# Substitutions in a minibinder against a jacalin-type lectin

The target was a jacalin-type lectin domain-containing protein from the grass family, Poaceae.

Target sequence: MATSLKKHGPHGCNEGSAFDVEPSKPPKTLTNINIWSNDGPDGKINAISFNYIDNNGDEVQKGTYGKEAGTKHSIPIGQGEYLTNISGYICPCISALNFKTSKNKPYGQFGKFPNTGDTSFVIDVDQDSIVALFGRYDDQIRAIGASSGPRLDQ

Starting binder sequence: NEDKEIKKELLELAQKAVEAAEKGDDEEFEKYLEEYKEKVKKLKEDKEQFELQYNALIKYAERLRQ

The two are predicted to dock like this:
Amino acid sequence: MATSLKKHGPHGCNEGSAFDVEPSKPPKTLTNINIWSNDGPDGKINAISFNYIDNNGDEVQKGTYGKEAGTKHSIPIGQGEYLTNISGYICPCISALNFKTSKNKPYGQFGKFPNTGDTSFVIDVDQDSIVALFGRYDDQIRAIGASSGPRLDQ
Amino acid sequence: NEDKEIKKELLELAQKAVEAAEKGDDEEFEKYLEEYKEKVKKLKEDKEQFELQYNALIKYAERLRQ
């Protein structure tokens, strides 16, 4: 009956502590992401939080992971909308992030302005949906990954 | 192709735009942004990532002018 989630990444470095969803609260639909970043040539991703609806219909709040500093950016994921793309840069930890939904609404660029020495990454889940995030953090975000599954109503 | 080389050139243009903005050279800044905008049209993949970077460059320059 249930299809297992597909994990993408993580991208970044091995610094900090891991975060992921709780095994007892498997994610079904993502409802928002919040990001705290310093945006510019010397920028970084300071913190992230997110909410999802689990398989029992309960809202689960994850985070905040990192330091709530800089500018807060909010990405609402509404009814019939799905997160489909995360992209960014690493050098060697996460330095910049961008997001895109199924309604072609882009969010970003958050964090450091990349230069030619930085490594890019893209997570694109096509017709599926990103339903949760995982990665590593300390006083900033060090690595980010995404868990995807089928597009389901909230 | 050629997306890898285009992306490298876009990052170089972005750096030049940052440097122009930091010097307060508005004419040079606008020149590099126009070149950037035209070169993004040549990408086959990931255009939106670079369009977001374009918007971030504009916001940065605006902050510096305040």
């Amino acid at each position: 009956m249930a299809t297992s989630l597909k994990k993408h990444g993580p991208h970044g470095c091995n610094e900090g502590s891991a975060f992921d969803v709780e095994p007892s609260k498997p994610p079904k639909t993502l409802t928002n992401i919040n990001i705290w970043s310093n945006d510019g040539p010397d920028g970084k991703i300071n913190a992230i939080s997110f909410n999802y609806i689990d398989n029992n219909g309960d809202e689960v709040q994850k985070g905040t992971y990192g330091k709530e500093a800089g500018t807060k950016h909010s990405i609402p994921i509404g009814q019939g909308e799905y997160l489909t793309n995360i992209s960014g840069y690493i050098c060697p930890c996460i330095s910049a992030l961008n997001f895109k939904t199924s309604k072609n609404k882009p969010y970003g660029q958050f964090g450091k302005f990349p230069n030619t020495g930085d490594t890019s990454f893209v997570i694109d889940v096509d017709q599926d949906s990103i339903v949760a995030l995982f990665g590593r953090y300390d006083d900033q975000i060090r690595a980010i990954g995404a868990s995807s599954g089928p597009r389901l109503d909230q | 192709n050629e997306d890898k080389e285009i992306k490298k050139e876009l990052l170089e243009l972005a750096q030049k735009a940052v440097e122009a903005a930091e010097k307060g050279d508005d004419e040079e800044f606008e020149k590099y942004l126009e070149e950037y905008k035209e070169k993004v049209k040549k990408l086959k993949e990931d255009k939106e990532q670079f369009e977001l970077q374009y918007n971030a460059l504009i916001k940065y320059a605006e902050r510096l002018r305040q």

All structures and rankings here came from computation, not from measurement.

## Step 1

The starting binder, serving as the template, received alanine in place of Phe50 and lysine in place of Leu52, both in helix 3. Phe50 had grazed target Tyr89, while Leu52 had rested against target Asn98, Pro106 and Gly108.

The variant ranked far lower and could not be placed reliably on the target. A charge may have suited the leucine's site poorly, though losing the phenylalanine could also have mattered.

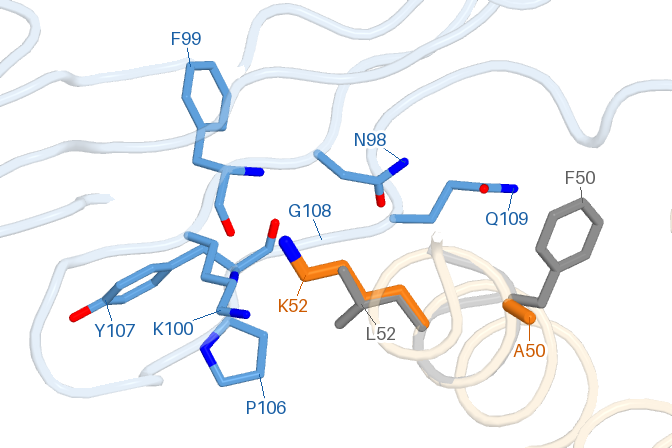
Lysine in place of Leu52 and alanine in place of Phe50, overlaid on the template's pose near target Asn98 and Pro106, with old side chains gray, new ones orange and target residues blue. The close-ups each come from a single predicted structure, whose polar contacts are dashed; only those that persist from model to model count as bonds in the text.

## Step 2

This step put glutamate in place of Lys4, glutamate in place of Asp46 and methionine in place of Gln49. Lys4 had made no lasting contact, loop residue Asp46 had brushed target Val122, and Gln49 had lain against target Ser87 and Tyr89.

The design ranked far lower. Met49 added target Gly88 and Ser120, but binder Leu11 left target Pro114, Asn115 and Thr116, and binder Glu45 approached target Asp124. Lost packing and charge repulsion may have outweighed any gain.

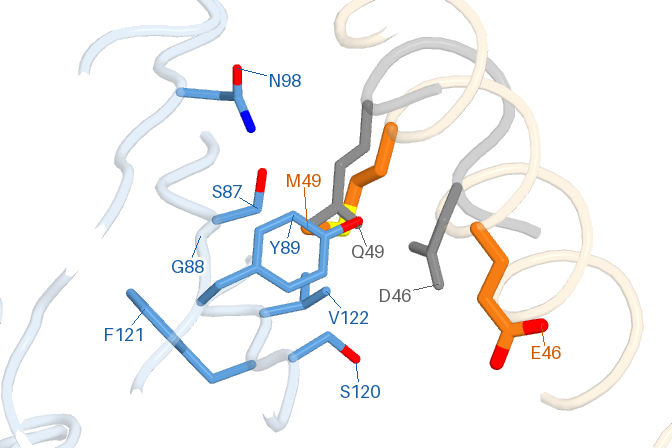
Methionine in place of Gln49 and glutamate in place of Asp46, near target Tyr89 and Val122.

## Step 3

Next came phenylalanine in place of Val18 in helix 1 and asparagine in place of Tyr60 in helix 3. Both original residues had leaned on target Pro41 and Phe113.

The pair ranked far lower, with no dependable binding arrangement. Those nonpolar target rings probably gained little from a small polar asparagine, and phenylalanine may have crowded them.

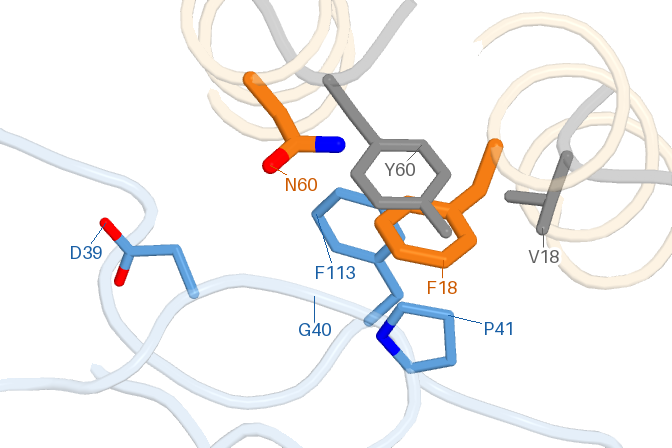
Phenylalanine in place of Val18 and asparagine in place of Tyr60, near target Pro41 and Phe113.

## Step 4

Helix 3 took lysine in place of Glu48, alanine in place of Gln53 and tyrosine in place of Arg63. On the target, Glu48 had formed a salt bridge with Lys100, Gln53 had met Pro114, and Arg63 had skimmed Asp39.

This combination ranked far lower, and its placement was uncertain. Reversing the charge opposite target Lys100 plausibly turned attraction into repulsion, although that substitution was not tested alone.

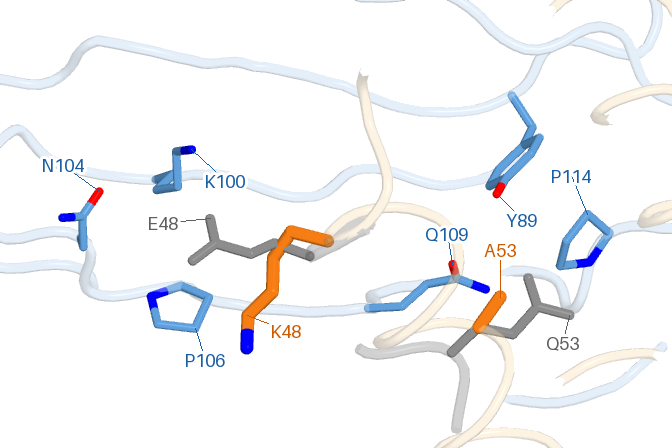
Lysine in place of Glu48 and alanine in place of Gln53, near target Lys100 and Pro114.

## Step 5

The binder received methionine in place of Gln49 and arginine in place of Lys59, both in helix 3. Gln49 had touched target Ser87 and Tyr89, whereas Lys59 had lacked a regular partner.

Ranking higher, this design became the template. Met49 covered target Ser87, Gly88 and Tyr89, and Arg59 hydrogen-bonded to the backbone of target Gly108 and Gln109. Binder Lys8 also took over from Glu12 against target Thr116. Flexible nonpolar packing and arginine's far-reaching hydrogen-bond donors may both have helped.

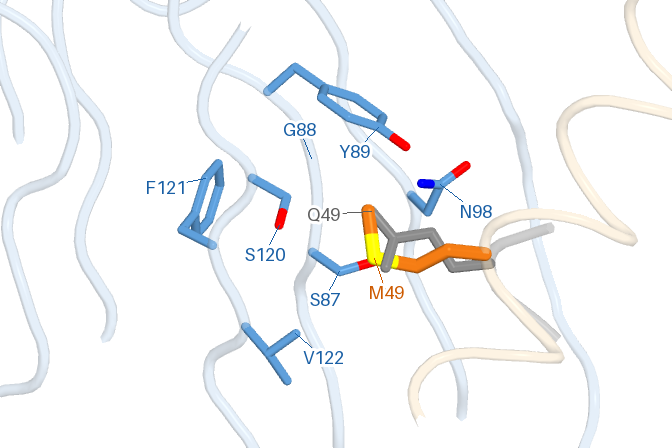
Methionine in place of Gln49, near target Ser87, Gly88 and Tyr89.

## Step 6

The substitutions were arginine in place of Lys31, methionine in place of Leu33 and methionine in place of Leu52. The first two sat in helix 2, without stable target contacts. Leu52 had touched target Asn98, Pro106, Gly108 and Gln109.

The variant ranked about level with the template, which was retained. Met52 exchanged target Gln109 for Tyr107, apparently an even trade between similar nonpolar side chains.

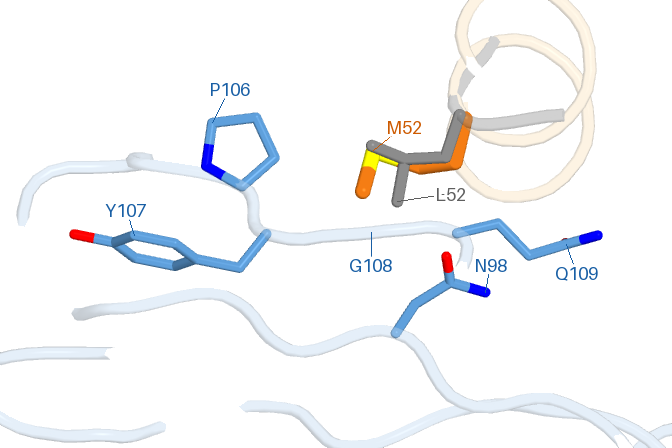
Methionine in place of Leu52, near target Asn98, Pro106 and Tyr107.

## Step 7

This variant carried isoleucine in place of Asp46, valine in place of Met49 and tryptophan in place of Tyr60. Asp46 had grazed target Val122, Met49 had covered target Ser87 through Tyr89, and Tyr60 had met target Gly40, Pro41 and Phe113.

It ranked far lower, and no reliable complex emerged. Valine may have been too short for the target strand, or tryptophan too bulky for the tyrosine's site.

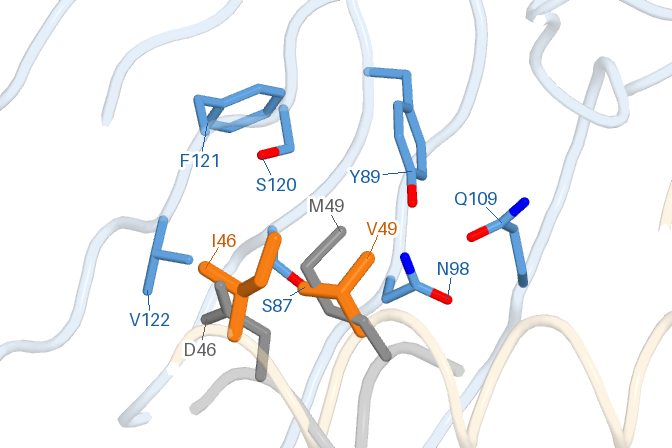
Valine in place of Met49 and isoleucine in place of Asp46, near target Tyr89 and Val122.

## Step 8

Alanine in place of Glu27 accompanied methionine in place of Leu52. Glu27, in helix 2, had no persistent target partner, while Leu52 had lain against target Asn98, Pro106, Gly108 and Gln109.

The ranking was essentially unchanged, and the template stayed. Met52 reached target Tyr107 and formed a backbone-to-backbone hydrogen bond with target Gln109. Binder Arg63 hydrogen-bonded to target Thr71, but binder Lys8 left target Thr116. Methionine again seemed tolerated.

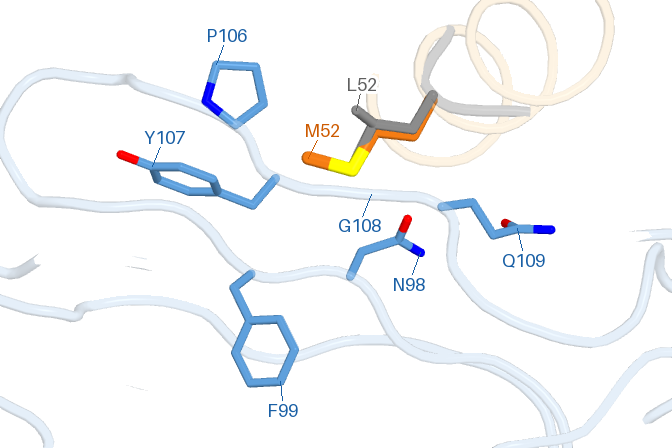
Methionine in place of Leu52, near target Tyr107, Gly108 and Gln109.

## Step 9

The binder took leucine in place of Val18 and arginine in place of Met49. Val18 had touched target Pro41 and Phe113, and Met49 had spanned target Ser87 through Tyr89.

The result ranked far lower. Leu18 kept only target Pro41, and Arg49 only target Tyr89, now with a hydrogen bond. Helix 1 also lost target Thr116. New hydrogen bonds, including those from binder Gln53, apparently could not replace the lost packing.

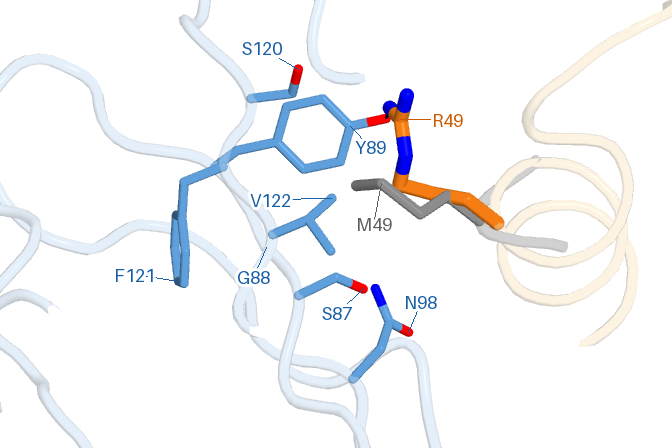
Arginine in place of Met49, near target Ser87 and Tyr89.

## Step 10

Helix 1 received alanine in place of Leu11 and phenylalanine in place of Glu22. Leu11 had rested on the target loop from Pro114 to Thr116, while Glu22 had scarcely reached target Pro41.

These substitutions ranked far lower. Ala11 retained only target Thr116, Phe22 found no lasting partner, and binder Val18 shifted from target Phe113 to Pro114. Alanine was probably too small to cover the loop.

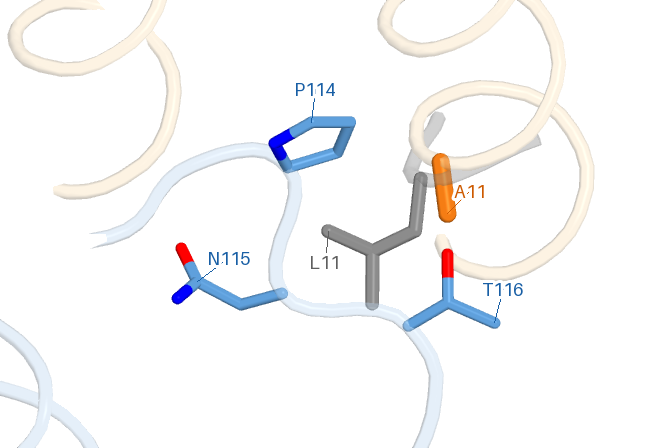
Alanine in place of Leu11, near target Pro114, Asn115 and Thr116.

## Step 11

This step combined lysine in place of Leu11, alanine in place of Leu52 and lysine in place of Arg59. The leucines had packed around target Pro114 and Pro106, respectively, and Arg59 had bonded to the backbone of target Gly108 and Gln109.

The design ranked far lower. Lys11 made just a backbone hydrogen bond to target Thr116, Ala52 hardly reached the target, and Lys59 held no steady contact. Losses at all three sites probably contributed.

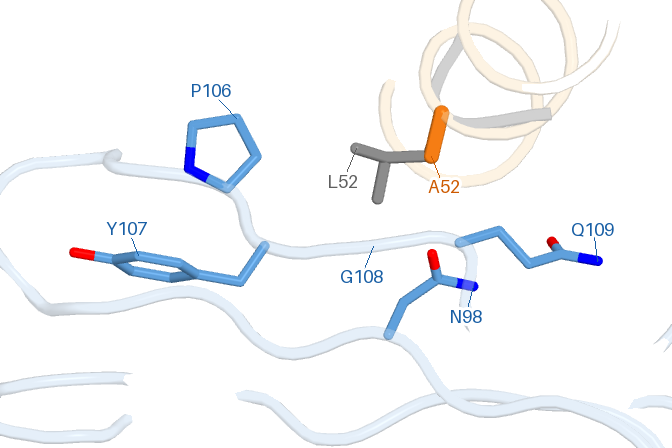
Alanine in place of Leu52, near target Asn98, Pro106 and Gln109.

## Step 12

Valine in place of Leu57 was paired with isoleucine in place of Tyr60. Both old side chains had pressed against target Phe113, and Tyr60 also against target Gly40 and Pro41.

The variant ranked far lower and lacked a trustworthy position on the target. Both newcomers were smaller and branched near the backbone, which may have thinned the packing and destabilized helix 3.

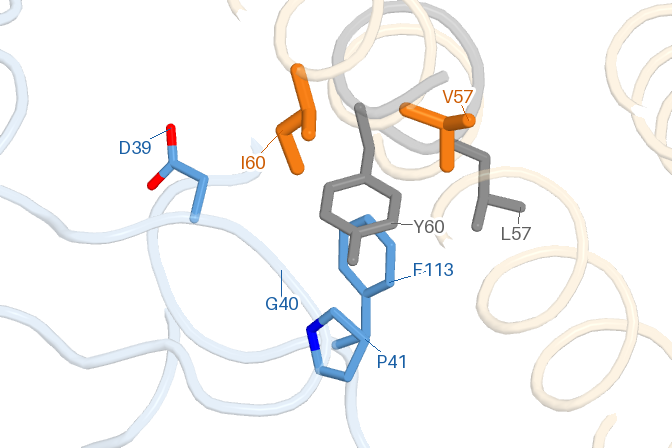
Isoleucine in place of Tyr60 and valine in place of Leu57, near target Pro41 and Phe113.

## Step 13

Helix 3 received asparagine in place of Met49, aspartate in place of Leu52 and leucine in place of Gln53. Met49 had covered target Ser87 through Tyr89, Leu52 the target patch around Asn98 and Pro106, and Gln53 target Pro114.

Together they ranked far lower. Asn49 only hydrogen-bonded to target Ser87, and Asp52 kept only target Asn98, although Leu53 added target Phe113. Short polar residues seemed poor replacements for longer nonpolar ones.

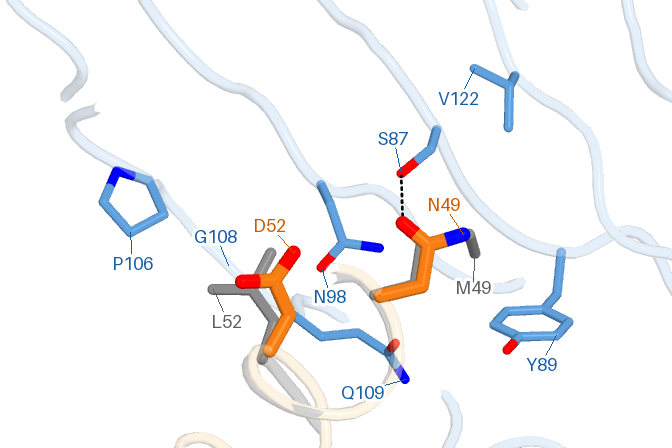
Asparagine in place of Met49 and aspartate in place of Leu52, near target Ser87 and Asn98.

## Step 14

The binder carried methionine in place of Lys8, arginine in place of Glu22 and isoleucine in place of Leu57. The old residues had touched target Thr116, Pro41 (faintly) and Phe113, respectively.

This version ranked far lower. Ile57 still met target Phe113, but neither Met8 nor Arg22 engaged the target steadily. Binder Leu11 lost target Pro114 and Thr116, and binder Val18 lost target Pro41, suggesting that helix 1 sat less snugly.

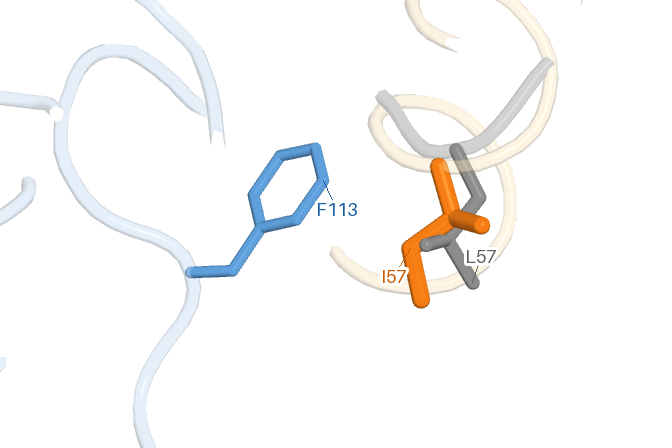
Isoleucine in place of Leu57, beside target Phe113.

## Step 15

Here alanine in place of Phe50 joined leucine in place of Tyr60. Phe50 had brushed target Tyr89, and Tyr60 had bridged target Gly40, Pro41 and Phe113.

The pair ranked far lower. Ala50 had no consistent contact, and Leu60 reached only target Phe113. Tyrosine's broad ring was probably better at spanning both target loops, though Phe50 may also have supported the binder's fold.

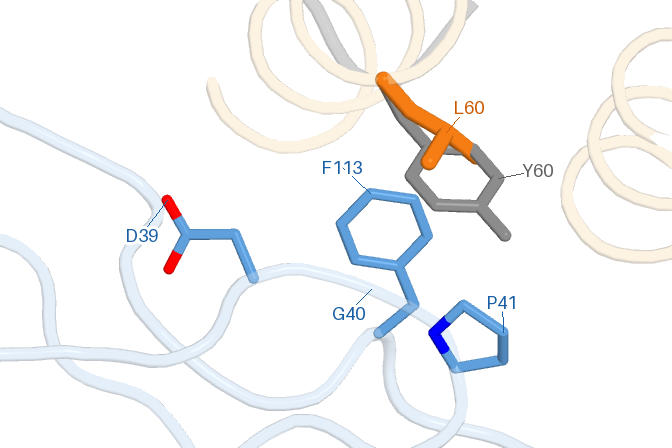
Leucine in place of Tyr60, near target Gly40, Pro41 and Phe113.

## Step 16

The substitutions were methionine in place of Leu11, glycine in place of Ala56 and leucine in place of Arg63. Leu11 had covered target Pro114 through Thr116, Ala56 had nestled against target Gln109 and Phe113, and Arg63 had grazed target Asp39.

The design ranked far lower. Met11 traded target Thr116 for Tyr89, Gly56 scarcely met target Phe113, and Leu63 had no regular partner. Glycine may have left a gap and loosened helix 3, but its effect was not isolated.

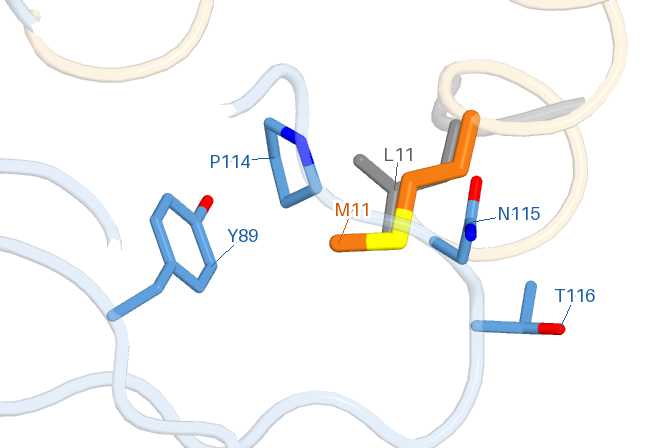
Methionine in place of Leu11, near target Tyr89, Pro114 and Thr116.

## Step 17

Helix 3 took histidine in place of Phe50, valine in place of Leu52 and glutamate in place of Arg63. Phe50 and Arg63 had lightly touched target Tyr89 and Asp39, respectively, while Leu52 had covered the target patch around Pro106.

A far lower ranking followed. His50 still skimmed target Tyr89, Val52 kept only target Asn98, and Glu63 sat near target Asp39. Shorter reach and repulsion between acidic groups were both plausible causes.

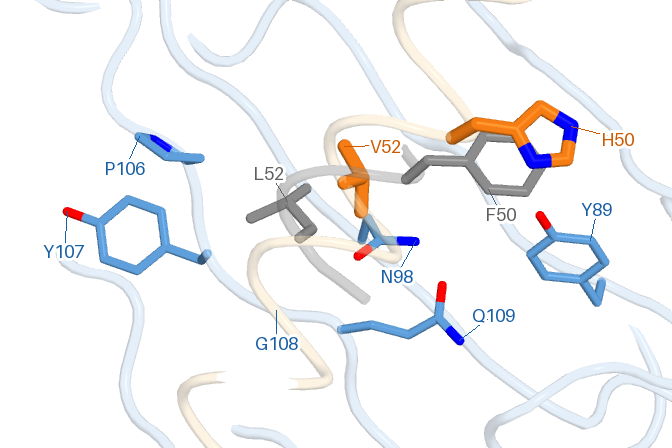
Valine in place of Leu52 and histidine in place of Phe50, near target Tyr89, Asn98 and Pro106.

## Step 18

This variant had phenylalanine in place of Leu11, arginine in place of Lys31 and methionine in place of Leu52. Leu11 had lain along target Pro114 through Thr116, Lys31 had lacked a target partner, and Leu52 had met target Asn98, Pro106, Gly108 and Gln109.

It ranked higher and became the template. Phe11 kept the leucine's partners, Arg31 made no lasting contact, and Met52 exchanged target Gln109 for Tyr107. Since the latter two substitutions had appeared in step 6 without benefit, the aromatic ring against the target's proline loop was the likeliest contributor, though it was never tested alone.

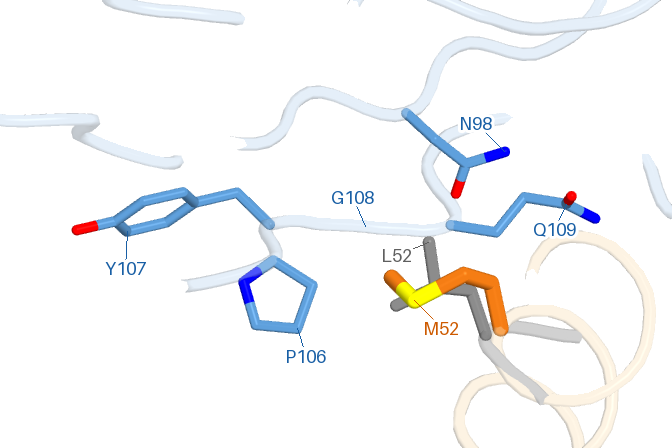
Methionine in place of Leu52, near target Pro106, Tyr107 and Gly108.

## Step 19

The binder received glutamine in place of Met52 and arginine in place of Leu57. Met52 had touched target Asn98 and Pro106 through Gly108, and Leu57 had leaned on target Phe113.

The variant ranked lower. Gln52 met target Pro106, Gly108 and Gln109, and Arg57 stayed on target Phe113. Binder Val18 lost target Pro41, while binder Gln53 moved its hydrogen bond from target Gln109 to Tyr89. Long polar side chains apparently reached these sites but suited them less well.

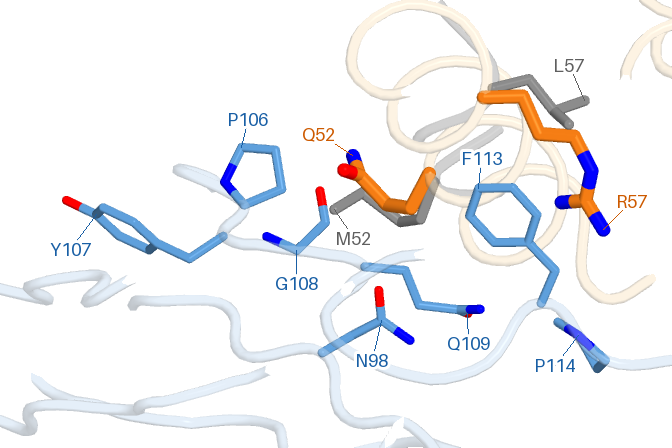
Glutamine in place of Met52 and arginine in place of Leu57, near target Pro106 and Phe113.

## What the predictions favored

The best design came from step 18 and ranked far higher than the start. It carried Met49 and Arg59 from step 5, together with Phe11, Arg31 and Met52.

Final binder sequence: NEDKEIKKELFELAQKAVEAAEKGDDEEFERYLEEYKEKVKKLKEDKEMFEMQYNALIRYAERLRQ

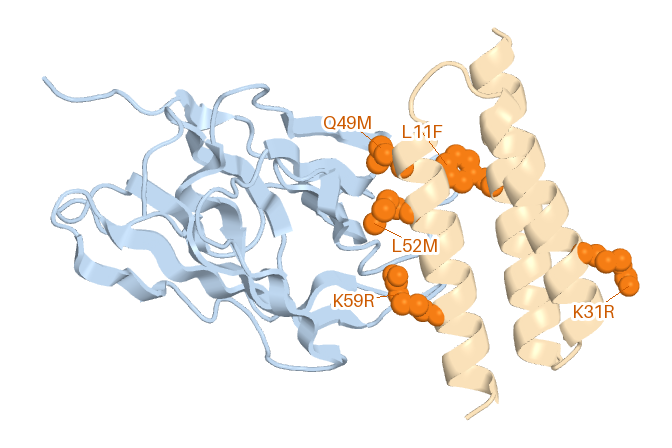
The whole final complex, with the target pale blue, the binder pale orange and side chains that differ from the start as orange spheres.

The predictions favored nonpolar packing along binder helix 3: methionine at position 49 against target Ser87 through Tyr89 and Ser120, and leucine or methionine at 52 against target Asn98 and Pro106. Target Phe113 was surrounded by binder Val18, Gln53, Ala56, Leu57 and Tyr60, with the tyrosine ring extending to target Gly40 and Pro41. In helix 1, a large nonpolar residue at 11, phenylalanine in the best design, covered target Pro114 through Thr116.

Polar contacts completed the modelled interface. Binder Glu48 paired with target Lys100, and binder Gln53 hydrogen-bonded to target Gln109. Binder Arg59 reached the target backbone at Gly108 and Gln109, and binder Arg63 did so at Asp39.

The predictions disfavored designs with short or polar residues at binder positions 49 and 52, alanine or lysine at 11, larger residues at 18, glycine at 56, replacements for Phe50, Leu57 or Tyr60, or like charges facing target Lys100 and Asp39. Because substitutions always came in groups, each of these preferences remained an inference about predicted binding.